# Side-chain changes in an antibody Fv against a DsrE family protein

The site on this DsrE family protein from Imperialibacter mixes aliphatic side chains with charged groups and exposed backbone. A binder must cover the nonpolar surface while replacing the hydrogen bonds that polar groups give up on leaving water. All structures and binding outcomes here are computational predictions, with no experimental measurement behind them.

Target sequence: MEHRIVIQVEHYGSGLTARLADMQADLGAANIEVVLHGEAVRALIGDVQLPLVNSIIACQRALRSQQIDPEQLPAGVQVVPSGLAQIVRRQTEGWAYLKL

Starting Fv: VH: EVQLQESGPSLVKPSQTLSLTCSVTGDSIDNYQWSWIRKFPGNKLEYMGYIISDDWRYYHPSLKSRISITRDTSKNQYYLQLNSVTTEDTATYYCASNNLEVWGAGTTVTVSS VL: DIVLTQSPATLSVTPGDSVSLSCRASQSVNNNLHWYQQKSHESPRLLIKYASIRVSGIPSRFSGSGSGTDFTLSINSVETEDFGMYFCQQFYGKYVTFGGGTKLEIK

A model of the two together, with the target as the first chain:
Amino acid sequence: MEHRIVIQVEHYGSGLTARLADMQADLGAANIEVVLHGEAVRALIGDVQLPLVNSIIACQRALRSQQIDPEQLPAGVQVVPSGLAQIVRRQTEGWAYLKL
Amino acid sequence: EVQLQESGPSLVKPSQTLSLTCSVTGDSIDNYQWSWIRKFPGNKLEYMGYIISDDWRYYHPSLKSRISITRDTSKNQYYLQLNSVTTEDTATYYCASNNLEVWGAGTTVTVSS
Amino acid sequence: DIVLTQSPATLSVTPGDSVSLSCRASQSVNNNLHWYQQKSHESPRLLIKYASIRVSGIPSRFSGSGSGTDFTLSINSVETEDFGMYFCQQFYGKYVTFGGGTKLEIK
């Protein structure tokens, strides 16, 4: 059975990639969508490597609050108007929810 | 599920503006990021830019002076305008969604006198 | 700009052969690389995300490997429906770039 997981990240810690890898190893087949919200979106404008997951989504409202322009983002990062709305949509679709 | 379809002229004269429409069905364009990509003769792909709202757009730097991406939520459509075209803008133009997972069928535009 | 160089430009094979397609980046893109297939008269189709994650519905004969600068798309036992163009695409830098493509054709 493939797990479908939406993960809310408000603070992008240096250990996030390792925690995700451990979770993936424990669960087996998983479809993981990471939603960056709050201060976590600042990880996108540094030298931070994107985690190895199926989808990385940034909240537009968080990007604006952090004064991050589109030109500063990796072009392949998906942006949605509201990260919270995205998390609600996934839960309505039956995805498991985690906050890391 | 989500489907995209490009439309617009197949022939445009040099120095004019190329205008294309992407019609979206299966979801609201308010919810996601929407992109334009083109493929030149010889199979070279170029990412042109995206829109997610009227005040949040990204344009490839090489096109920034000539490109505009806009949308009309009441029609569930988004648009490409490329000003001052030359024969080097001859390509197949694609619209695409959600990290380029769903693409339209593409529309071929020739820029010629 | 990050340049992606695909090789070979054309690969001629018989159905049933196993093949590998190369994509080399001009600087590290970590694992931020996707693979696409484009058959004649079709739009591009996403095959592999993040260098190695097969998209749901893509046949298991497709696999991706590599990280950093050297990436490989492998097709185990090519089928007649697999002929067409294959593109790599990176999204590590400020803009998306694509490789020049490899044409997979029947020998």

Numbering is sequential along each chain and follows no antibody scheme. Binder residues are labelled VH or VL; all others belong to the target.

In the starting model, VH W56 lies against Q60, L63, R64, D69 and P70, while VH D55 and VH K64 form salt bridges with R64 and E71, respectively. CDR-H3 hydrogen-bonds to Q78, and VL covers L52 to N54, A75 and G76. Each design is built on and compared with the baseline, the best design so far.

## VL K49R/G93S/Y95F

The VL K49R/G93S/Y95F variant shows far poorer predicted binding. In the baseline, framework residue VL K49 hydrogen-bonds to the N54 backbone, while VL G93 and VL Y95 graze A75. The variant cannot be placed confidently on the target, so the responsible change is unknown.

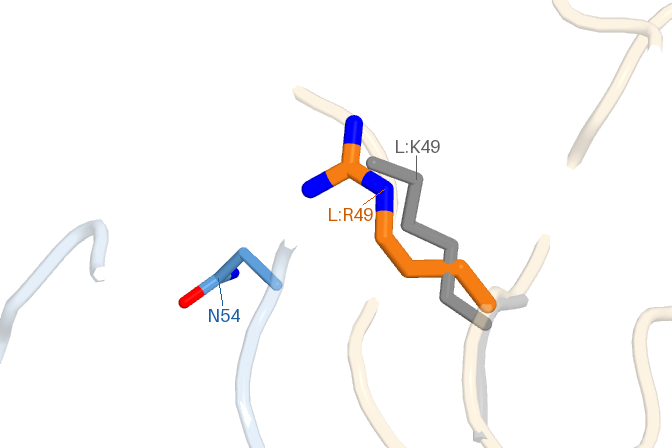
VL K49R near target N54, with the variant overlaid on the baseline pose (old side chain gray, new orange, target residues blue). Here and below, any dashes link polar atoms that lie close in one sampled model; the discussion ignores those that don't recur across predictions.

## VH Q33W/W56M and VL N30Y

VH Q33W/W56M with VL N30Y is flagged as probably far looser than the baseline in the prediction, and yields no reliable pose. VL N30 has no stable contact to lose, but VH Q33 bonds to the V79 backbone and VH W56 packs broadly. Flexible methionine may be a poor substitute for that flat ring, although its effect is not isolated.

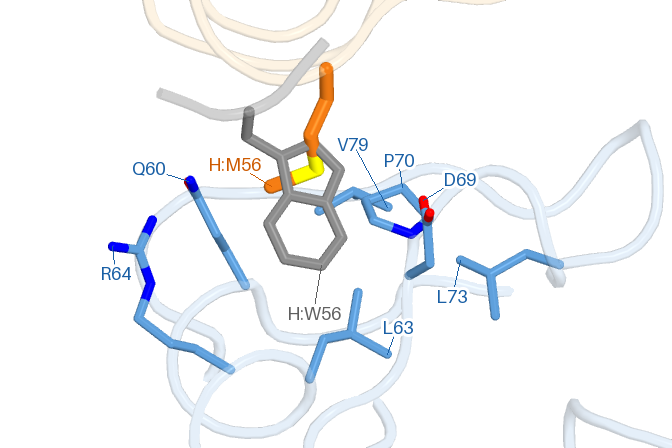
VH W56M among target Q60, L63, R64, P70 and V79.

## VH I52V

The binder with VH I52V is expected to bind far more avidly and becomes the baseline. Isoleucine at this CDR-H2 position contacts V79, whereas the smaller valine meets V79, V80 and P81. VH W56 also reaches V79, and VL F91 gains a backbone hydrogen bond with G76, although VL I53 leaves L52 and VL V96 leaves A75. Removing a methyl group plausibly lets the Fv settle closer to the target strand.

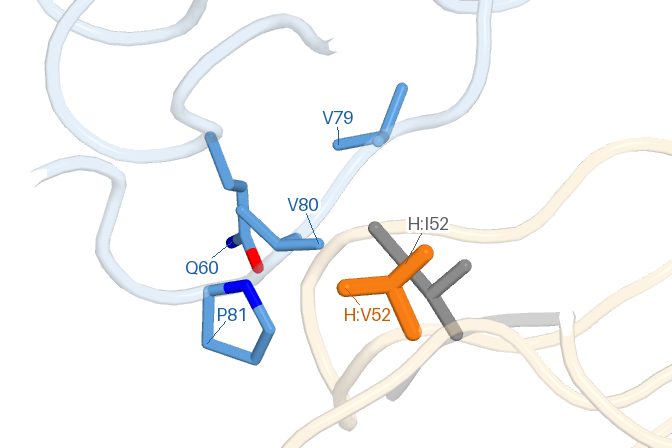
VH I52V beside target Q60, V79, V80 and P81.

## VH N31S/Y32F/R57G

The VH N31S/Y32F/R57G variant shows poorer computed binding and is dropped. VH S31 hydrogen-bonds to R89 without asparagine's packing, and VH F32 keeps its packing on R89 but loses tyrosine's hydrogen bond. VH position 57 still skims P70, but VH Y58 loses its contact there. A weaker hold on either R89 or P70 could account for the decline.

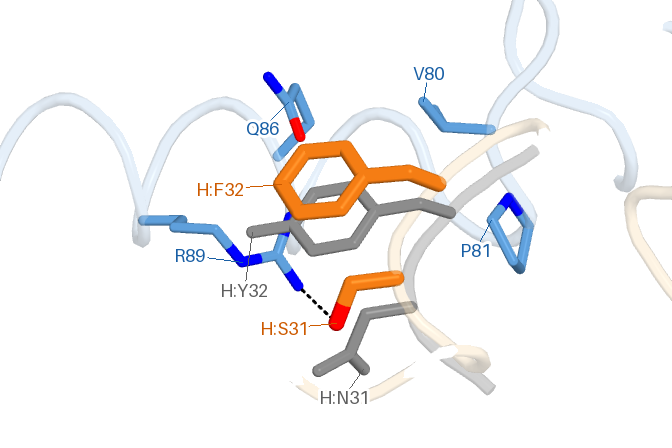
VH N31S/Y32F near target V80, P81, Q86 and R89.

## VH R57I/N98S/N99P

Modelling flags VH R57I/N98S/N99P as probably indistinguishable from the baseline, which is retained. The CDR-H3 asparagines hydrogen-bond to and pack against Q78, whereas serine and proline only brush it. VH position 57 remains marginal to P70. The contacts do not explain why these losses are tolerated.

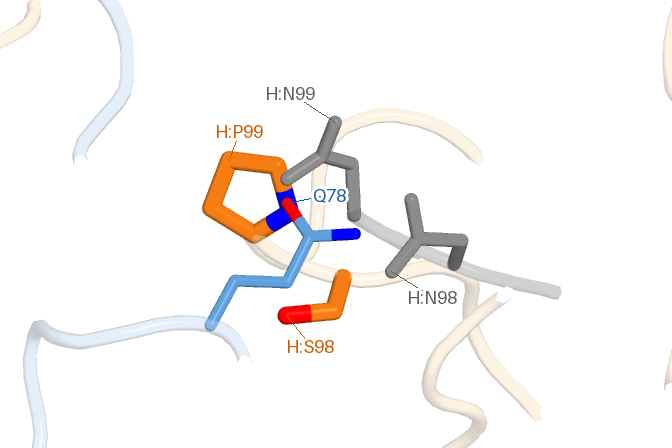
VH N98S/N99P beside target Q78.

## VL G93E

The binder with VL G93E is predicted to bind about as avidly as the baseline and is not adopted. Glutamate preserves the main-chain hydrogen bond between CDR-L3 and A75, presumably because that bond needs no particular side chain. Elsewhere, VH N98 loses its hydrogen bond to Q78 without evident cost.

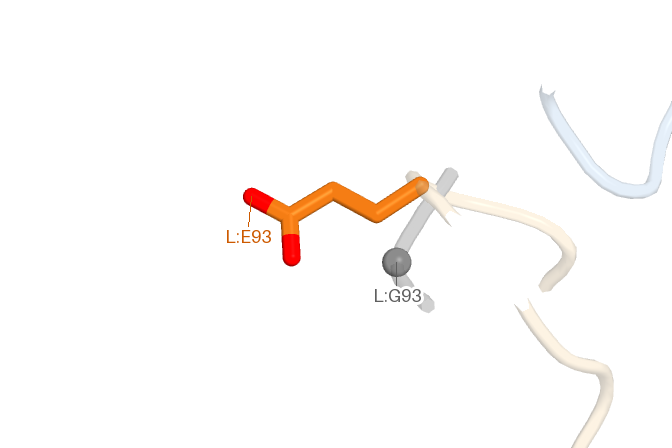
VL G93E, with the baseline overlaid on the new pose and no target residue close enough to draw.

## VH Y32K and VL K94V

The variant combining VH Y32K and VL K94V shows poorer predicted binding and is set aside. VH Y32 packs against and hydrogen-bonds to R89, while the replacement lysine merely grazes V79 and P81. VL position 94 makes only glancing contacts either way. Replacing an aromatic partner of arginine with a like charge is the likelier cause.

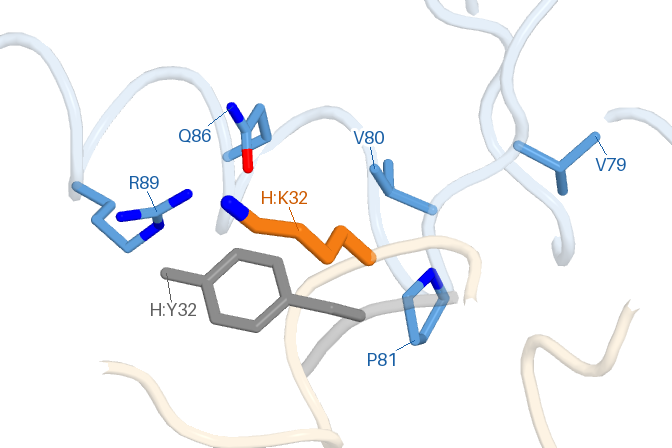
VH Y32K near target V79, P81 and R89.

## VH Y58W

VH Y58W is flagged as probably equivalent to the baseline in computed binding, so tyrosine stays. The larger ring extends CDR-H2 packing from P70 to include E71, and VL K94 gains a hydrogen bond to the E71 backbone. The added contact brings no discernible benefit.

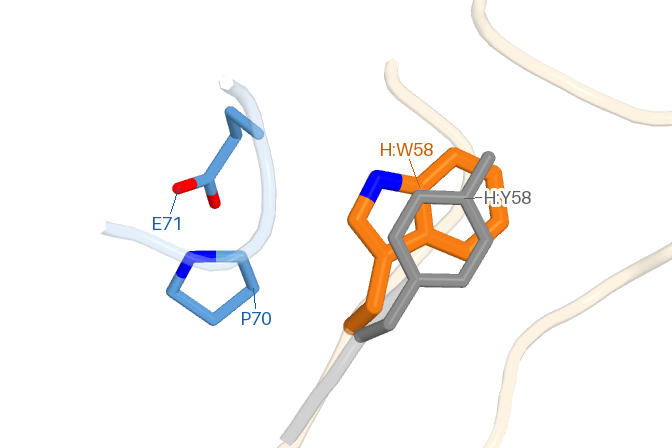
VH Y58W against target P70 and E71.

## VL F91Y

The binder with VL F91Y is expected to match the baseline and is not carried forward. Tyrosine keeps the packing and backbone bond at G76 and adds packing on A75. VL Y50 and VL K94 gain hydrogen bonds to the V53 and E71 backbones, respectively. Such bonds may do little more than replace those made with water.

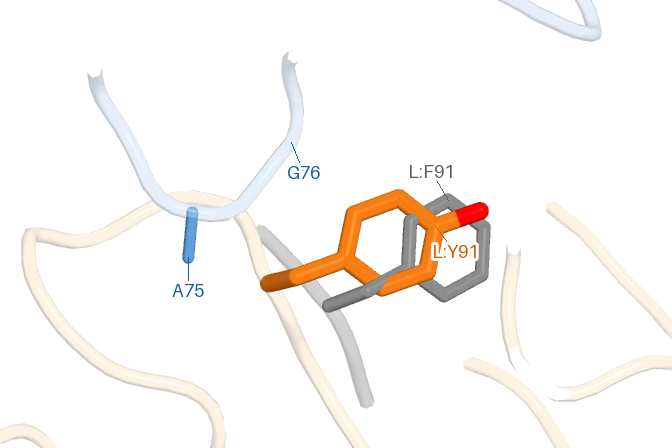
VL F91Y beside target A75 and G76.

## VH N31D and VL F91N

The variant with VH N31D and VL F91N shows better predicted binding and becomes the baseline. VH D31 retains the backbone hydrogen bond and packing with R89 and adds a salt bridge. VL N91 keeps the G76 contacts and also packs against A75, so a ring appears unnecessary there. Charge pairing is a plausible contributor, but neither change is tested alone.

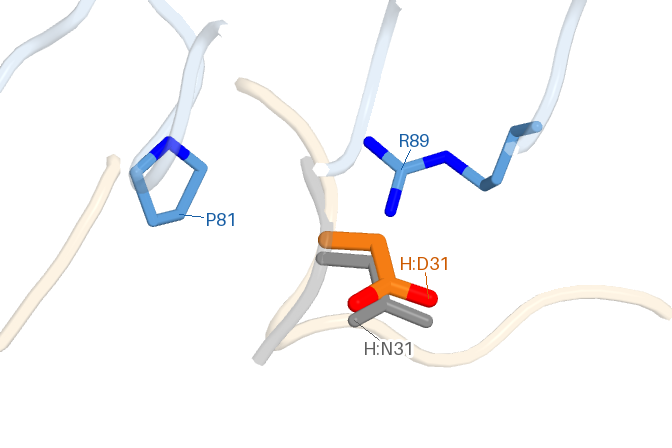
VH N31D near target P81 and R89.

## VH D31N/W56E/N98Q

The prediction flags VH D31N/W56E/N98Q as probably far looser than the baseline, with no dependable binding mode. The changes replace the salt-bridge partner of R89, a hydrogen-bond partner of Q78, and the ring covering L63, I68, P70 and V79. Burying glutamate against these nonpolar residues and near D69 is likely costly, though the other changes may contribute.

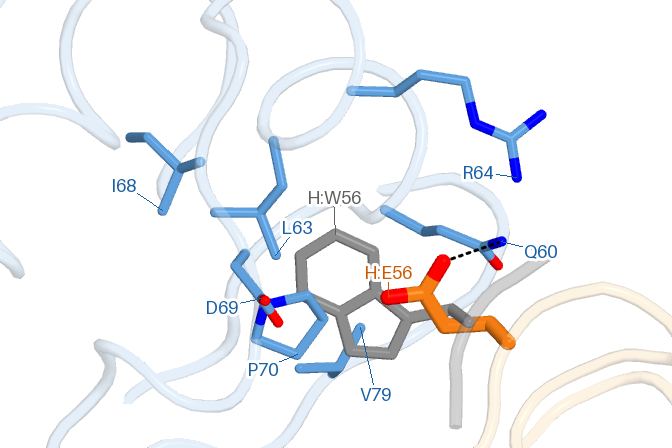
VH W56E among target L63, I68, D69, P70 and V79.

## VH N98Q and VL N32F/Y95R

The binder with VH N98Q and VL N32F/Y95R is predicted to bind more avidly, and all three changes enter the baseline. VL N32 has no persistent contact, whereas VL F32 lies against L50, L52, I56 and G76. VH Q98 trades a hydrogen bond to Q78 for packing, and VL R95 stays peripheral to A75. In addition, VH Q33 engages Q78 and VL K94 bonds to the Q72 backbone. Covering the aliphatic patch is an attractive explanation, though not an isolated one.

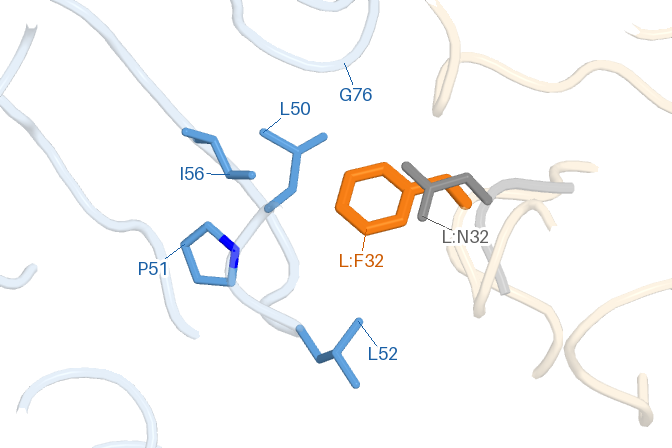
VL N32F against target L50, P51, L52, I56 and G76.

## VH N99S and VL Y92N/G93P

The variant with VH N99S and VL Y92N/G93P shows poorer modelled binding and is dropped. VH S99 keeps the backbone bond to Q78 but loses the side-chain bond and packing. VL N92 gives up faint contacts with L50 and P74, and VL K94 releases Q72, although VL P93 still bonds to A75. Because the design containing VH N99P tolerates losses at Q78, the CDR-L3 changes may share responsibility.

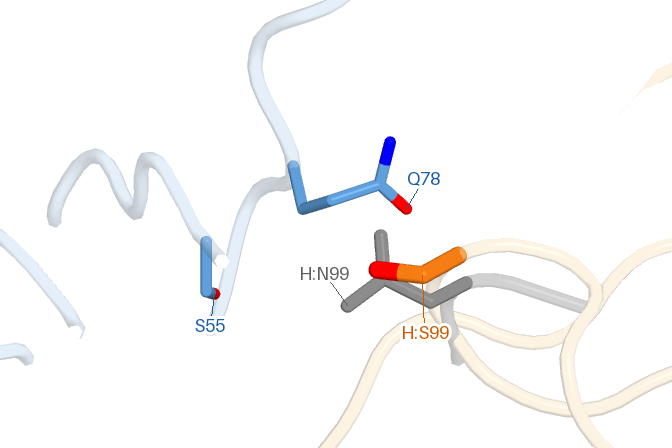
VH N99S near target S55 and Q78.

## VH D31K

VH D31K is flagged as probably indistinguishable from the baseline in predicted binding, so aspartate stays. Lysine forfeits the salt bridge to R89 but preserves the backbone hydrogen bond and packing. The salt bridge therefore seems dispensable here, which weakens the case for crediting it with the earlier gain.

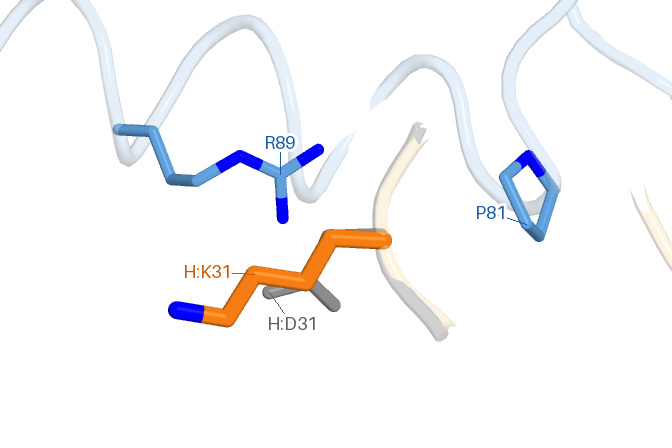
VH D31K near target P81 and R89.

## VH D31R

The binder with VH D31R is expected to bind about as avidly as the baseline, which again stands. Arginine replaces the salt bridge with a like charge close to R89, yet the backbone bond and packing persist. Solvent may screen the repulsion.

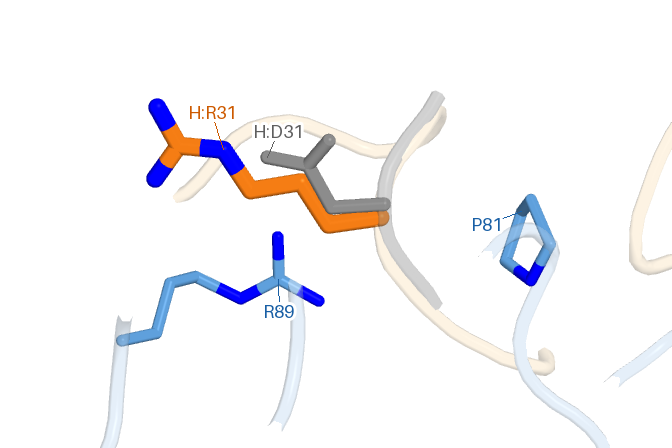
VH D31R near target P81 and R89.

## VH Y32Q/W56R

The VH Y32Q/W56R variant shows far poorer predicted binding. VH Q32 loses tyrosine's hold on R89, and VH R56 only brushes Q60, P70 and V79, where tryptophan packs broadly. The pose shifts, detaching VH D31 from R89, and new VL contacts with L52, N54 and P74 do not compensate. One or both rings probably help to seat VH.

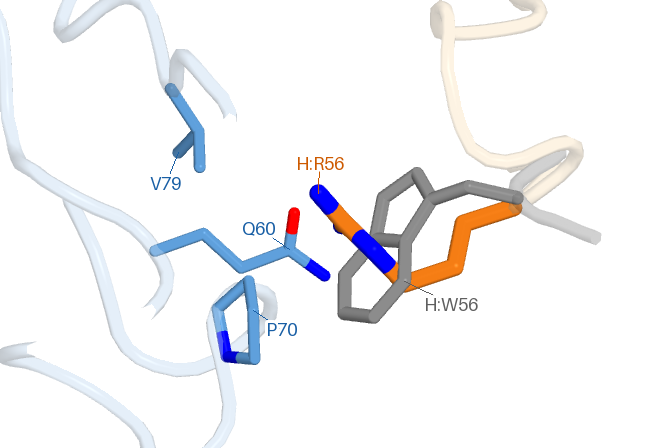
VH W56R near target Q60, P70 and V79, with the baseline overlaid on the new pose.

## VH Y50M/S53Q

Modelling flags VH Y50M/S53Q as probably far looser than the baseline and finds no convincing pose. In the baseline, VH S53 hydrogen-bonds to Q60 and VH Y50 lightly touches P70 and V79. Glutamine may be too long for serine's space, or the tyrosine may support the shape of CDR-H2; this design cannot distinguish the two.

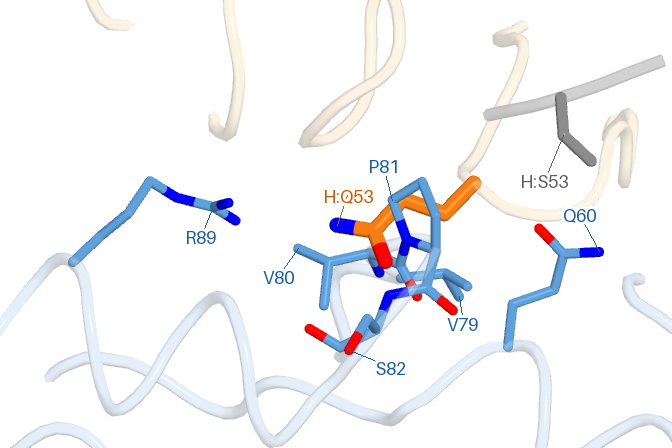
VH S53Q near target Q60, V79 to S82 and R89, with the variant overlaid on the baseline pose.

## VL Y92F

The binder with VL Y92F is predicted to bind about as avidly as the baseline and is not adopted. Removing the hydroxyl ends a faint contact with L50 and leaves that with P74, suggesting that this group contributes little.

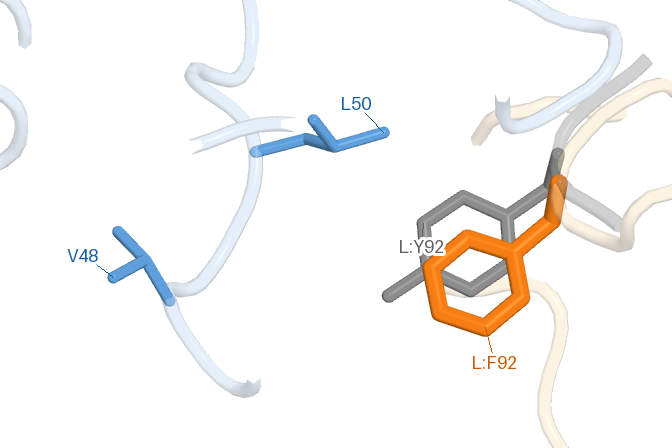
VL Y92F near target V48 and L50.

## Final design and preferences of the site

The best design carries VH N31D/I52V/N98Q and VL N32F/F91N/Y95R. It is predicted to bind far better than the starting Fv, with a confidently modelled interface.

Final Fv: VH: EVQLQESGPSLVKPSQTLSLTCSVTGDSIDDYQWSWIRKFPGNKLEYMGYIVSDDWRYYHPSLKSRISITRDTSKNQYYLQLNSVTTEDTATYYCASQNLEVWGAGTTVTVSS VL: DIVLTQSPATLSVTPGDSVSLSCRASQSVNNFLHWYQQKSHESPRLLIKYASIRVSGIPSRFSGSGSGTDFTLSINSVETEDFGMYFCQQNYGKRVTFGGGTKLEIK

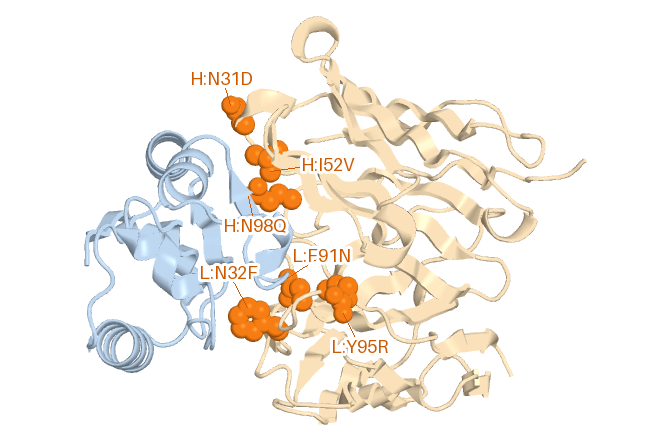
The final complex, with the target pale blue, the binder pale orange and side chains that differ from the start as orange spheres.

The predictions favor a closely fitted CDR-H2. Compact VH V52 against V79 to P81 is the only gain traced to a single change. Evidence from combined changes supports tryptophan at VH 56 over L63, I68 and P70, a small polar residue at VH 53 facing Q60, tyrosine at VH 32 against R89, and a nonpolar ring at VL 32 over L50, L52 and I56.

Around these, the favored design places amides at VH 33, 98 and 99 beside Q78, although some of those contacts appear expendable. It keeps the salt bridges of VH D55 and VH K64, whose contributions are untested. VH 31, VL 91 and VL 93 bond through their backbones and accept varied side chains, including either charge at VH 31.

The predictions disfavor designs that replace the rings at VH 32 or 56 with charged or flexible side chains, and they suggest caution over extra bulk at VH 52 or 53 and combined changes involving VH 50, VL 49 or VL 93. Enlarging the rings at VH 58 or VL 91 adds contacts without improving predicted binding.